# Designing a minibinder against a globin

The binder covers a largely helical surface of the globin, where aromatic and aliphatic side chains form a hydrophobic patch bordered by loops and charged residues. All structures and binding effects described here are computed, not measured.

Target sequence: MAMLYDEVGGSEFFVRLVDCFYEGVVQDIVLWPLYPDHDDLAGARERLTLFLIQYWGGPTTYSDERGHPRLRQRHFPFAIGELERDRWMLHMQAAVDECATDPNIHAQLTEYMTNAAQHMINR

Starting binder, 68 residues: SDEDKTPEELIEEMEELVDEIMAKAKKKGPKAAKIYGALYLALVMIQDFSLEVQRKFLKKLRKLAKSL

Predicted complex (target, then binder):
């Protein structure tokens, strides 16, 4: 059975998906404050891109590199509730809509992202 | 206490819990496996946020692991 990574044409798909997602996030007054370093989003973009590539059957770079250095000294108070989940999903859905023209790929990614968004709530 | 954990200790425990939850979900069937398989992405996203958010996510994972 072909992996979704191969079906979408490989890493470039996930680079585009993540770029589209963060284009929405950086303009979102609810989500953007969650990110402690507004001048350097490159680490967050790369980490998410490498994870999705690996999760969907691509190279294991995410595991091999253990991602970017984890930001350990962030102490800003924050809770993720339904508002933040909905805004996250809004931007992720827009990215999936733009990037995934195949209905089967679109459905698989939409379901995956919807489940992930729900798990992020920590009320 | 979770406030005494280093960021690395928090991530390690969360990863272990997500693996445990996924193992239990697979035993319950493909619907559960699909739902809880998305926890890995949630964990990746949570790591970009504050330690307070991460501690709350850790508490959620503990409850979820017990309930499955």
């Amino acid at each position: 059975m072909a992996m979704l990574y191969d079906e979408v044409g490989g890493s470039e798909f996930f680079v585009r998906l993540v770029d589209c997602f963060y284009e929405g996030v950086v303009q979102d007054i609810v989500l953007w404050p969650l990110y402690p370093d507004h001048d350097d989003l490159a680490g967050a973009r790369e980490r998410l891109t490498l994870f999705l590539i690996q999760y969907w059957g691509g190279p294991t770079t995410y595991s091999d590199e253990r991602g970017h250095p984890r930001l350990r000294q962030r102490h800003f108070p924050f809770a993720i509730g339904e508002l933040e989940r909905d805004r996250w999903m809004l931007h992720m859905q827009a990215a999936v809509d733009e990037c995934a023209t195949d209905p089967n790929i679109h459905a698989q990614l939409t379901e995956y992202m919807t489940n992930a968004a729900q798990h992020m709530i920590n009320r | 206490s979770d406030e005494d954990k280093t960021p690395e200790e928090l991530i390690e425990e969360m990863e272990e819990l997500v693996d445990e939850i996924m193992a239990k979900a697979k035993k319950k069937g493909p619907k559960a496996a699909k739902i809880y398989g998305a926890l890995y992405l949630a964990l990746v996203m949570i790591q970009d946020f504050s330690l307070e958010v991460q501690r709350k996510f850790l508490k959620k994972l503990r409850k979820l692991a017990k309930s499955l």

The binder's second helix lays Leu41 against target Phe51, Leu52, Tyr112 and Ala116, and Met45 against target Phe21, Leu48, Trp88 and Met120. Binder Phe49 packs from the following loop, and residues of the second and third helices converge on target His119. Mutations always refer to the binder.

## 1. Phe57Tyr

Phe57Tyr is predicted to bind more tightly than the starting design. In the third helix, phenylalanine only grazes target His119 and Asn122. Tyrosine packs against target His119 and Met120 and hydrogen-bonds to the His119 backbone, so its hydroxyl plausibly anchors a previously loose ring. The mutation is carried forward.

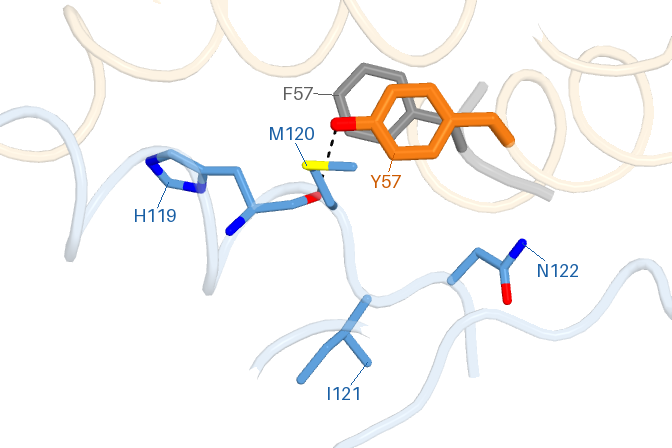
Phe57Tyr, with the old side chain in gray, the new one in orange, and target His119, Met120, Ile121 and Asn122 in blue. In every panel, a dashed line is a polar contact in that particular model; the description keeps to bonds found in a majority of the models.

## 2. Phe49Met

In the modelled complex, Phe49Met reduces affinity. Both side chains reach from the binder's loop to target Leu34, Tyr35 and Ile80, but methionine loses the contact with target Met120. A flexible chain probably fills this hydrophobic site less well than a broad, rigid ring. Phe49 stays.

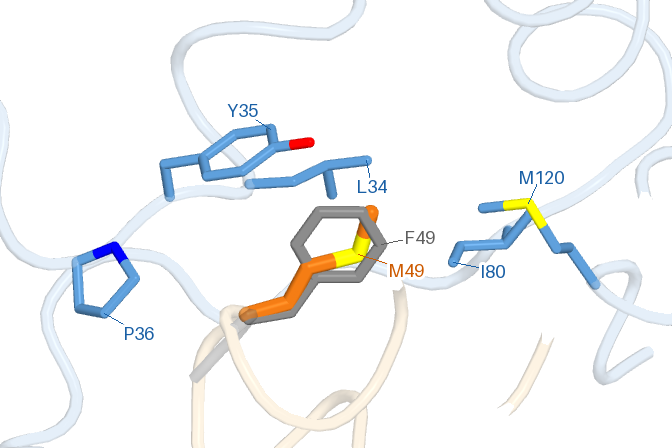
Phe49Met beside target Leu34, Tyr35, Ile80 and Met120.

## 3. Leu41Ile + Lys56Phe

With Leu41Ile + Lys56Phe, the complex is predicted to weaken greatly. Binder Ile41 trades target Leu52 for Leu48, while Phe56, in the third helix, keeps target Asn122 but loses Ala79. This design alone cannot assign the loss to either mutation, and neither is kept.

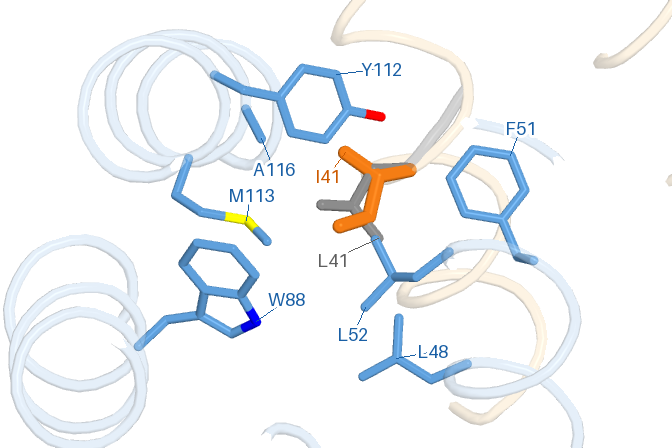
Leu41Ile among target Leu48, Phe51, Leu52 and Tyr112.

## 4. Leu41Tyr

The computed outcome for Leu41Tyr, relative to the best design so far, is a large loss. Leucine nestles among target Phe51, Leu52, Tyr112, Met113 and Ala116. The tyrosine variant cannot be placed reliably, so its contacts are unknown, but a bulky ring with a polar tip may not fit this hydrophobic pocket.

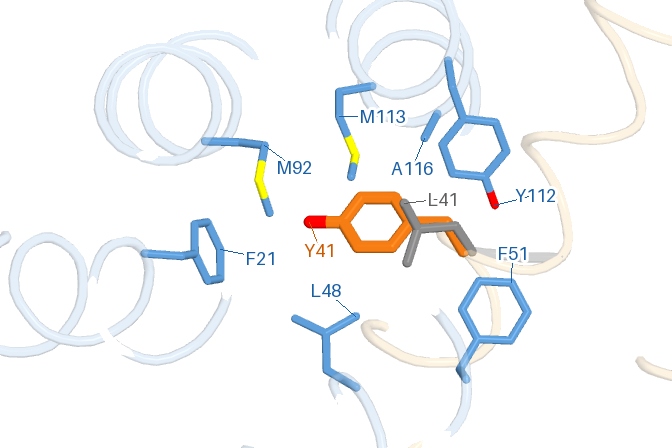
Leu41Tyr with target Phe21, Leu48, Phe51 and Tyr112.

## 5. Leu41Phe

Leu41Phe is expected to bind far more loosely than the best design so far. Again no trustworthy pose emerges. Phenylalanine has no hydroxyl, which suggests that the ring's size or shape is enough to upset the pocket that leucine occupies.

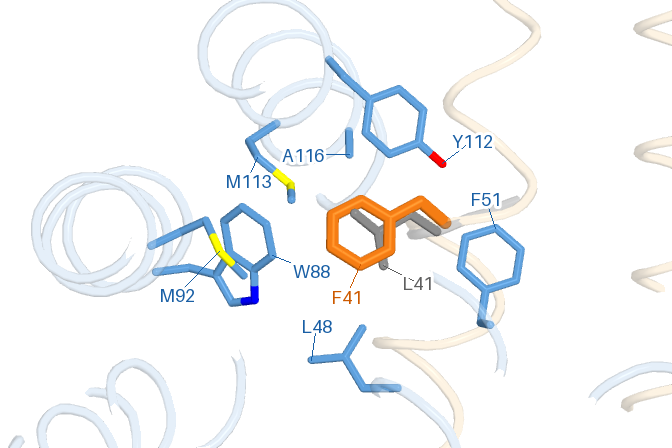
Leu41Phe with target Leu48, Phe51, Trp88 and Tyr112.

## 6. Leu41Ile

In the modelled complex, Leu41Ile alone sharply reduces affinity. Contact again shifts from target Leu52 to Leu48, and binder Ala42 loses target Met120. Isoleucine matches leucine in size but branches closer to the backbone, so the pocket appears sensitive to shape. This mutation could by itself account for design 3. Leu41 stays.

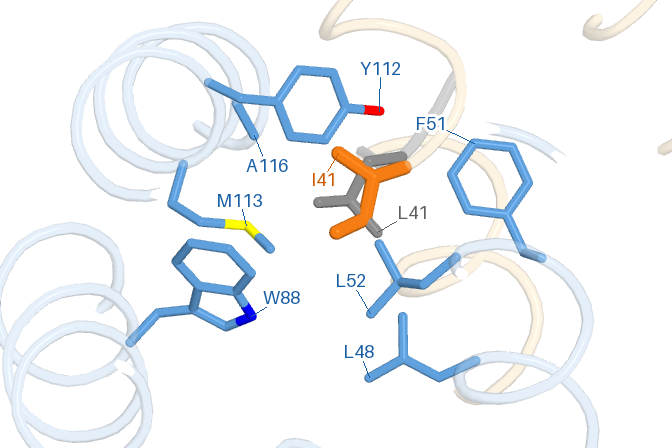
Leu41Ile among target Leu48, Leu52, Met113 and Ala116.

## 7. Ile35Tyr

Owing to Ile35Tyr, the complex is predicted to strengthen. Isoleucine, early in the second helix, offers only a backbone hydrogen bond to target His119. Tyrosine keeps that bond and packs against target Asn115 and His119, probably because its longer, flat side chain reaches surface that isoleucine leaves uncovered. It joins Tyr57 in the best design so far.

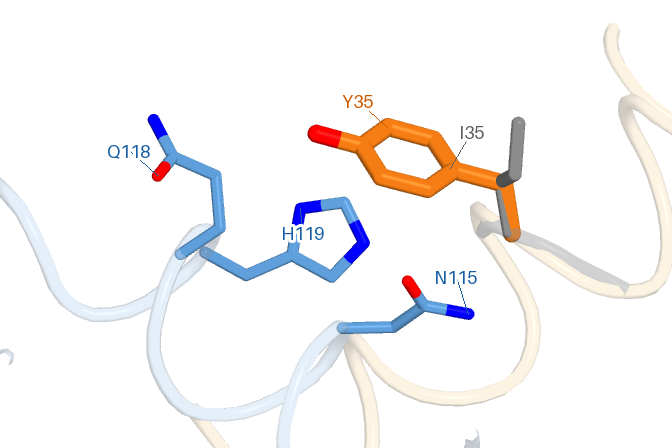
Ile35Tyr beside target Asn115, Gln118 and His119.

## 8. Phe49Met

The computed outcome for Phe49Met, now made alongside binder Tyr35, is a large loss. As before, methionine retains target Leu34, Tyr35 and Ile80 but gives up Met120. The repeat supports the idea that this site prefers an aromatic ring.

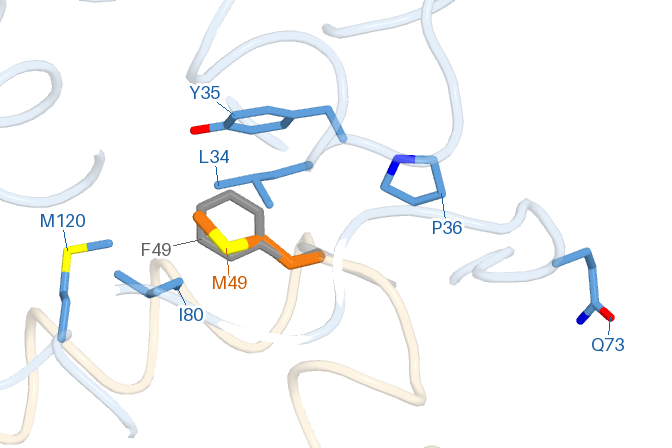
Phe49Met with target Leu34, Tyr35, Ile80 and Met120.

## 9. Leu39Ile + Phe49Met

Leu39Ile + Phe49Met is predicted to bind much more loosely than the best design so far. Position 39, in the binder's second helix, touches target His119 with either side chain, while Met49 again misses target Met120. Phe49Met already gives a large loss alone, so we learn little about Leu39Ile. Neither is kept.

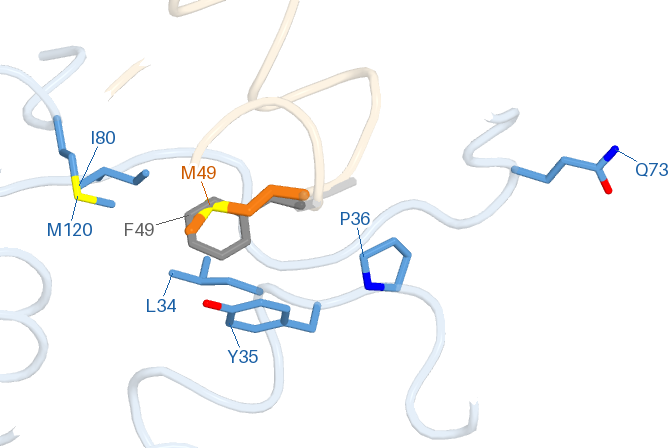
Phe49Met near target Leu34, Tyr35, Gln73, Ile80 and Met120.

## 10. Glu15Ala + Tyr36Asp

In the modelled complex, Glu15Ala + Tyr36Asp greatly lowers affinity. Alanine removes the first helix's salt bridge to target Arg66, and aspartate gives up the packing of binder Tyr36 against target His119. Neighbouring binder Tyr35 also loses its contact with target Asn115 and its backbone hydrogen bond to His119. Either mutation could be responsible, and both are dropped.

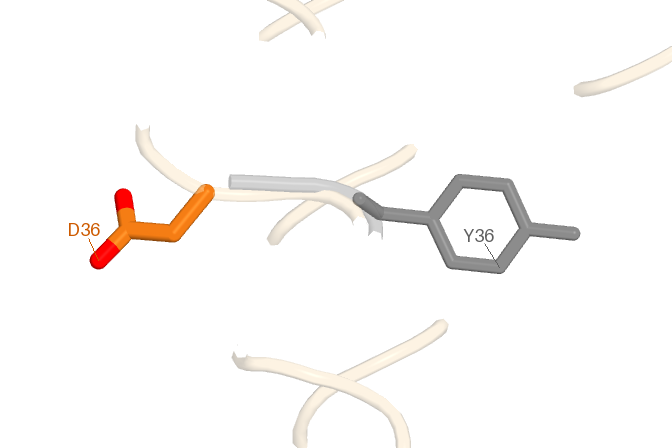
Tyr36Asp, with the old binder laid onto the new pose and no target residue close enough to draw.

## 11. Tyr35Lys

Owing to Tyr35Lys, the complex is expected to weaken greatly. The backbone hydrogen bond to target His119 survives, but the packing against target Asn115 and His119 disappears. Like isoleucine, lysine lacks the flat face that seems to suit this surface. The binder keeps Tyr35.

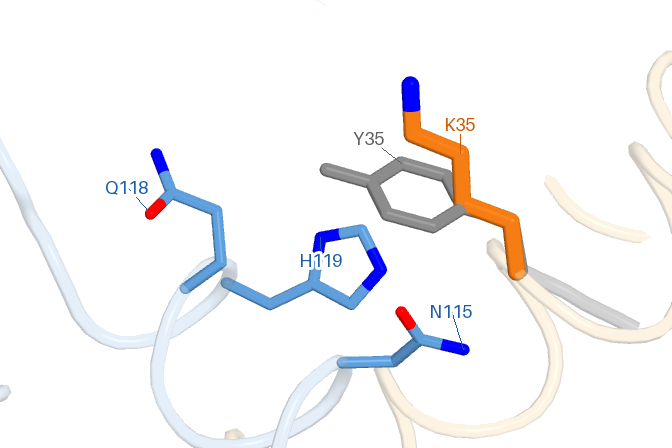
Tyr35Lys beside target Asn115, Gln118 and His119.

## 12. Tyr35Phe + Lys60Leu

The predicted outcome for Tyr35Phe + Lys60Leu, against the best design so far, is a large loss. Phenylalanine preserves the contacts of binder Tyr35. In the third helix, Leu60 still touches target Asn122 but cannot replace lysine's hydrogen bonds to the backbone of target His119 and Ile121. That makes Lys60Leu a plausible cause, although it is not isolated here.

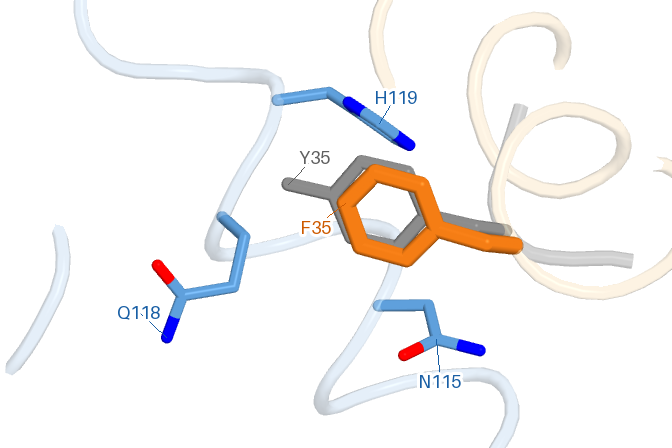
Tyr35Phe beside target Asn115, Gln118 and His119.

## 13. Asp48Tyr + Lys60Thr

Asp48Tyr + Lys60Thr is computed to bind far more loosely than the best design so far. At the end of the second helix, a salt bridge to target Arg47 gives way to a hydrogen bond and packing. The short Thr60 loses lysine's bonds to the target backbone, and binder Met45 loses target Phe21 and Leu48. Both polar and hydrophobic contacts suffer, but the mutations' shares cannot be separated.

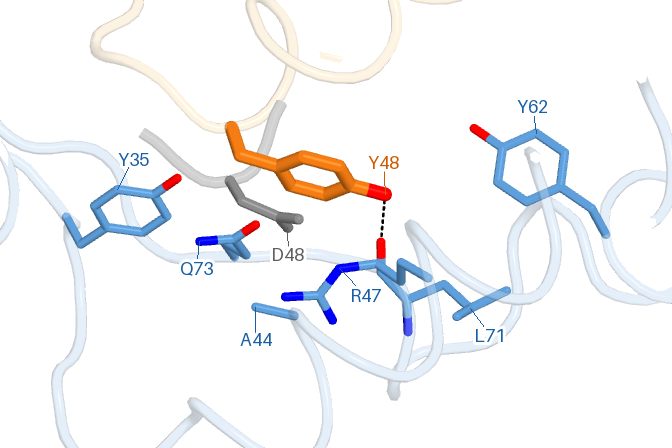
Asp48Tyr near target Tyr35, Ala44 and Arg47.

## 14. Leu41Lys + Asp48Glu

Leu41Lys + Asp48Glu is predicted to be a strongly affinity-reducing change. No dependable pose shows what becomes of leucine's packing or aspartate's salt bridge to target Arg47. Burying lysine's charge in a hydrophobic pocket is likely costly, though the longer glutamate may also contribute. Neither is kept.

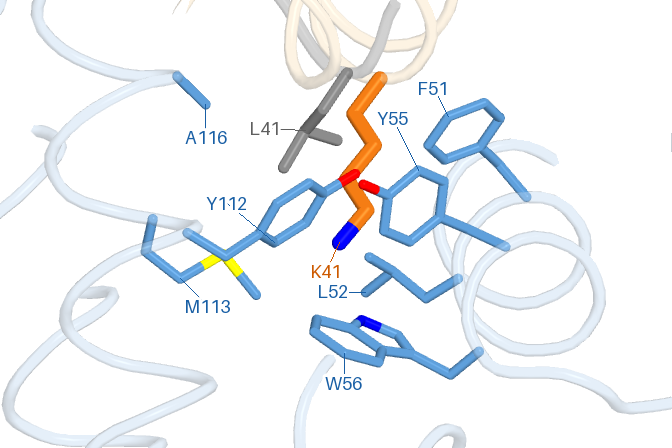
Leu41Lys, laid onto the earlier design's pose, with target Phe51, Leu52, Tyr55 and Tyr112.

## 15. Glu52Ser + Lys56Glu

With Glu52Ser + Lys56Glu, the modelled complex strengthens. Both positions lie in the third helix. Binder Glu52 hydrogen-bonds to target His75 and touches Pro77, and binder Lys56 lies against target Ala79 and Asn122, whereas their replacements hardly reach the target. The contacts therefore do not explain the gain. Both mutations are carried forward, with neither credited alone.

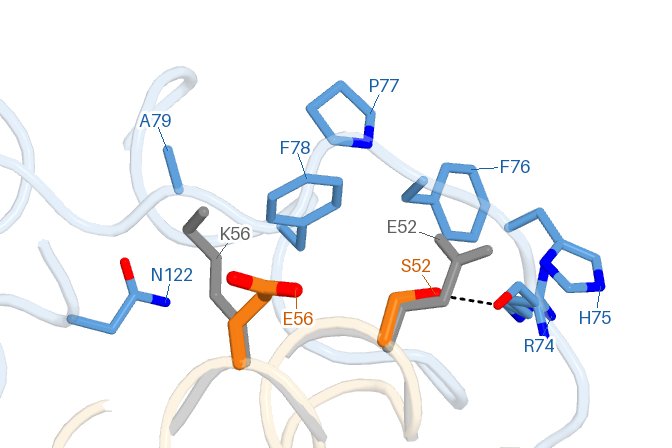
Glu52Ser + Lys56Glu near target His75, Pro77, Ala79 and Asn122.

## 16. Leu41Ala + Lys60Gly

The computed outcome for Leu41Ala + Lys60Gly, relative to the best design so far, is a large loss. Alanine reaches target Phe51 and Tyr112 but not Leu52, Met113 or Ala116, probably leaving the pocket underfilled. Glycine removes lysine's hydrogen bonds to the target backbone and may loosen the helix. Either could matter, and both are dropped.

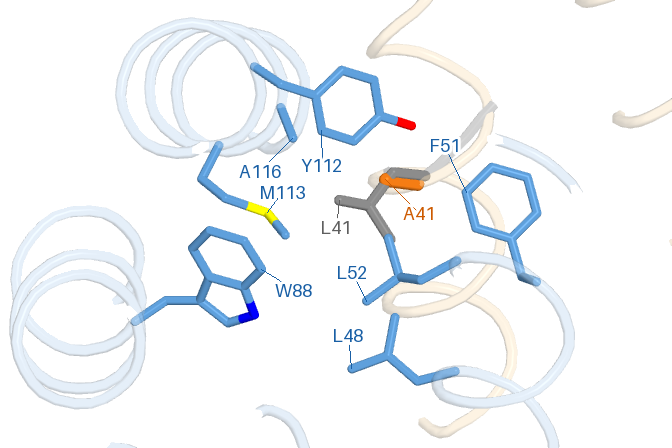
Leu41Ala among target Phe51, Leu52, Tyr112, Met113 and Ala116.

## 17. Tyr35Ile + Tyr57Phe

Tyr35Ile + Tyr57Phe is expected to bind much more loosely than the best design so far. Both positions return to their starting residues. Binder Ile35 loses the packing against target Asn115 and His119, and Phe57 loses the hydrogen bond and close packing around target His119. This agrees with designs 1 and 7, and both tyrosines stay.

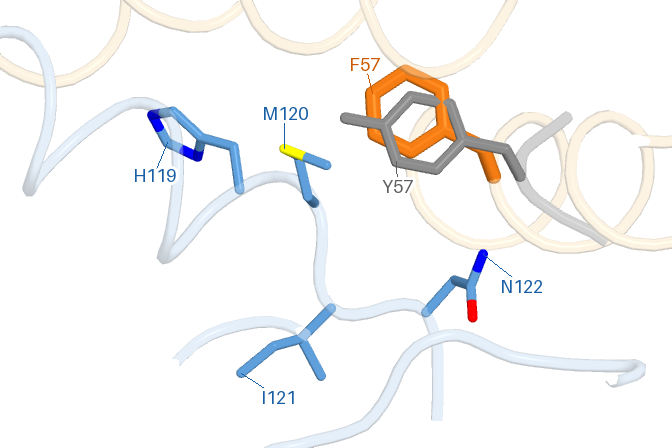
Tyr57Phe beside target His119, Met120, Ile121 and Asn122.

## 18. Tyr40Gly

In the modelled complex, Tyr40Gly is roughly affinity-neutral. Tyrosine, in the second helix, rests against target Phe51, which glycine only brushes. A new backbone hydrogen bond from binder Gly37 to target Tyr55 may compensate, or the ring may simply contribute little. The mutation is not adopted.

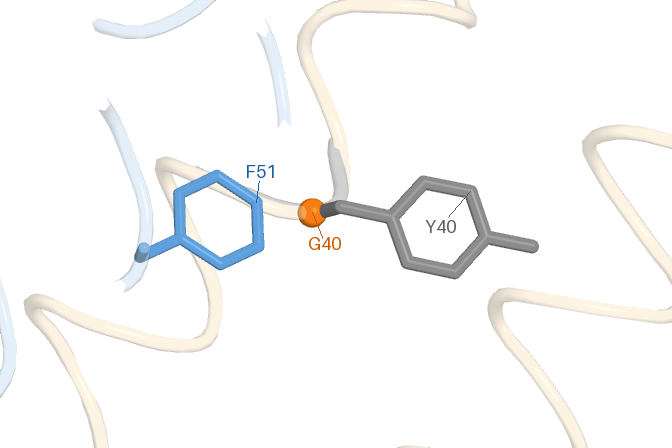
Tyr40Gly beside target Phe51.

## What this target wants from a binder

The best design overall is design 15, which carries Ile35Tyr + Glu52Ser + Lys56Glu + Phe57Tyr and is predicted to bind far better than the start.

Final sequence: SDEDKTPEELIEEMEELVDEIMAKAKKKGPKAAKYYGALYLALVMIQDFSLSVQREYLKKLRKLAKSL

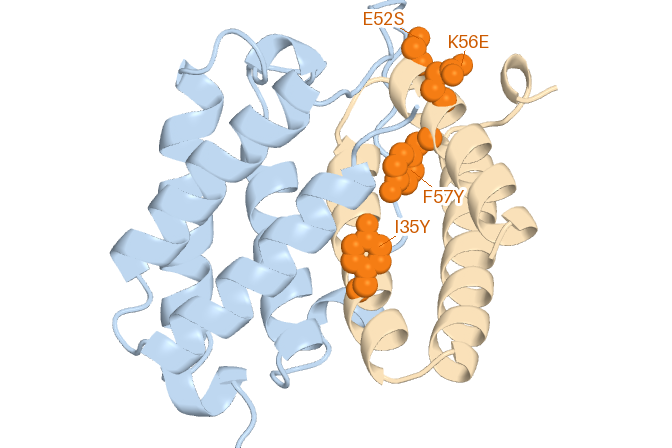
The whole final complex, with the target in pale blue, the binder in pale orange and the side chains that differ from the start as orange spheres.

In the hydrophobic centre, the predictions favor leucine at binder position 41, facing target Phe51, Leu52 and Tyr112, and phenylalanine over methionine at binder position 49. Binder Met45 also packs here, though it is never varied.

Around target His119, they favor tyrosines at binder positions 35 and 57, the first apparently for its flat face and the second for a hydroxyl that reaches the target backbone. They also favor binder Ser52 and Glu56 as a pair, for unclear reasons. Keeping binder Lys60, Asp48, Tyr36 and Glu15 looks prudent, although that evidence comes only from combined mutations. Binder Tyr40 appears dispensable.

Above all, the predictions argue against aromatic rings or even isoleucine at binder position 41, and against giving up the rings at positions 35 and 49.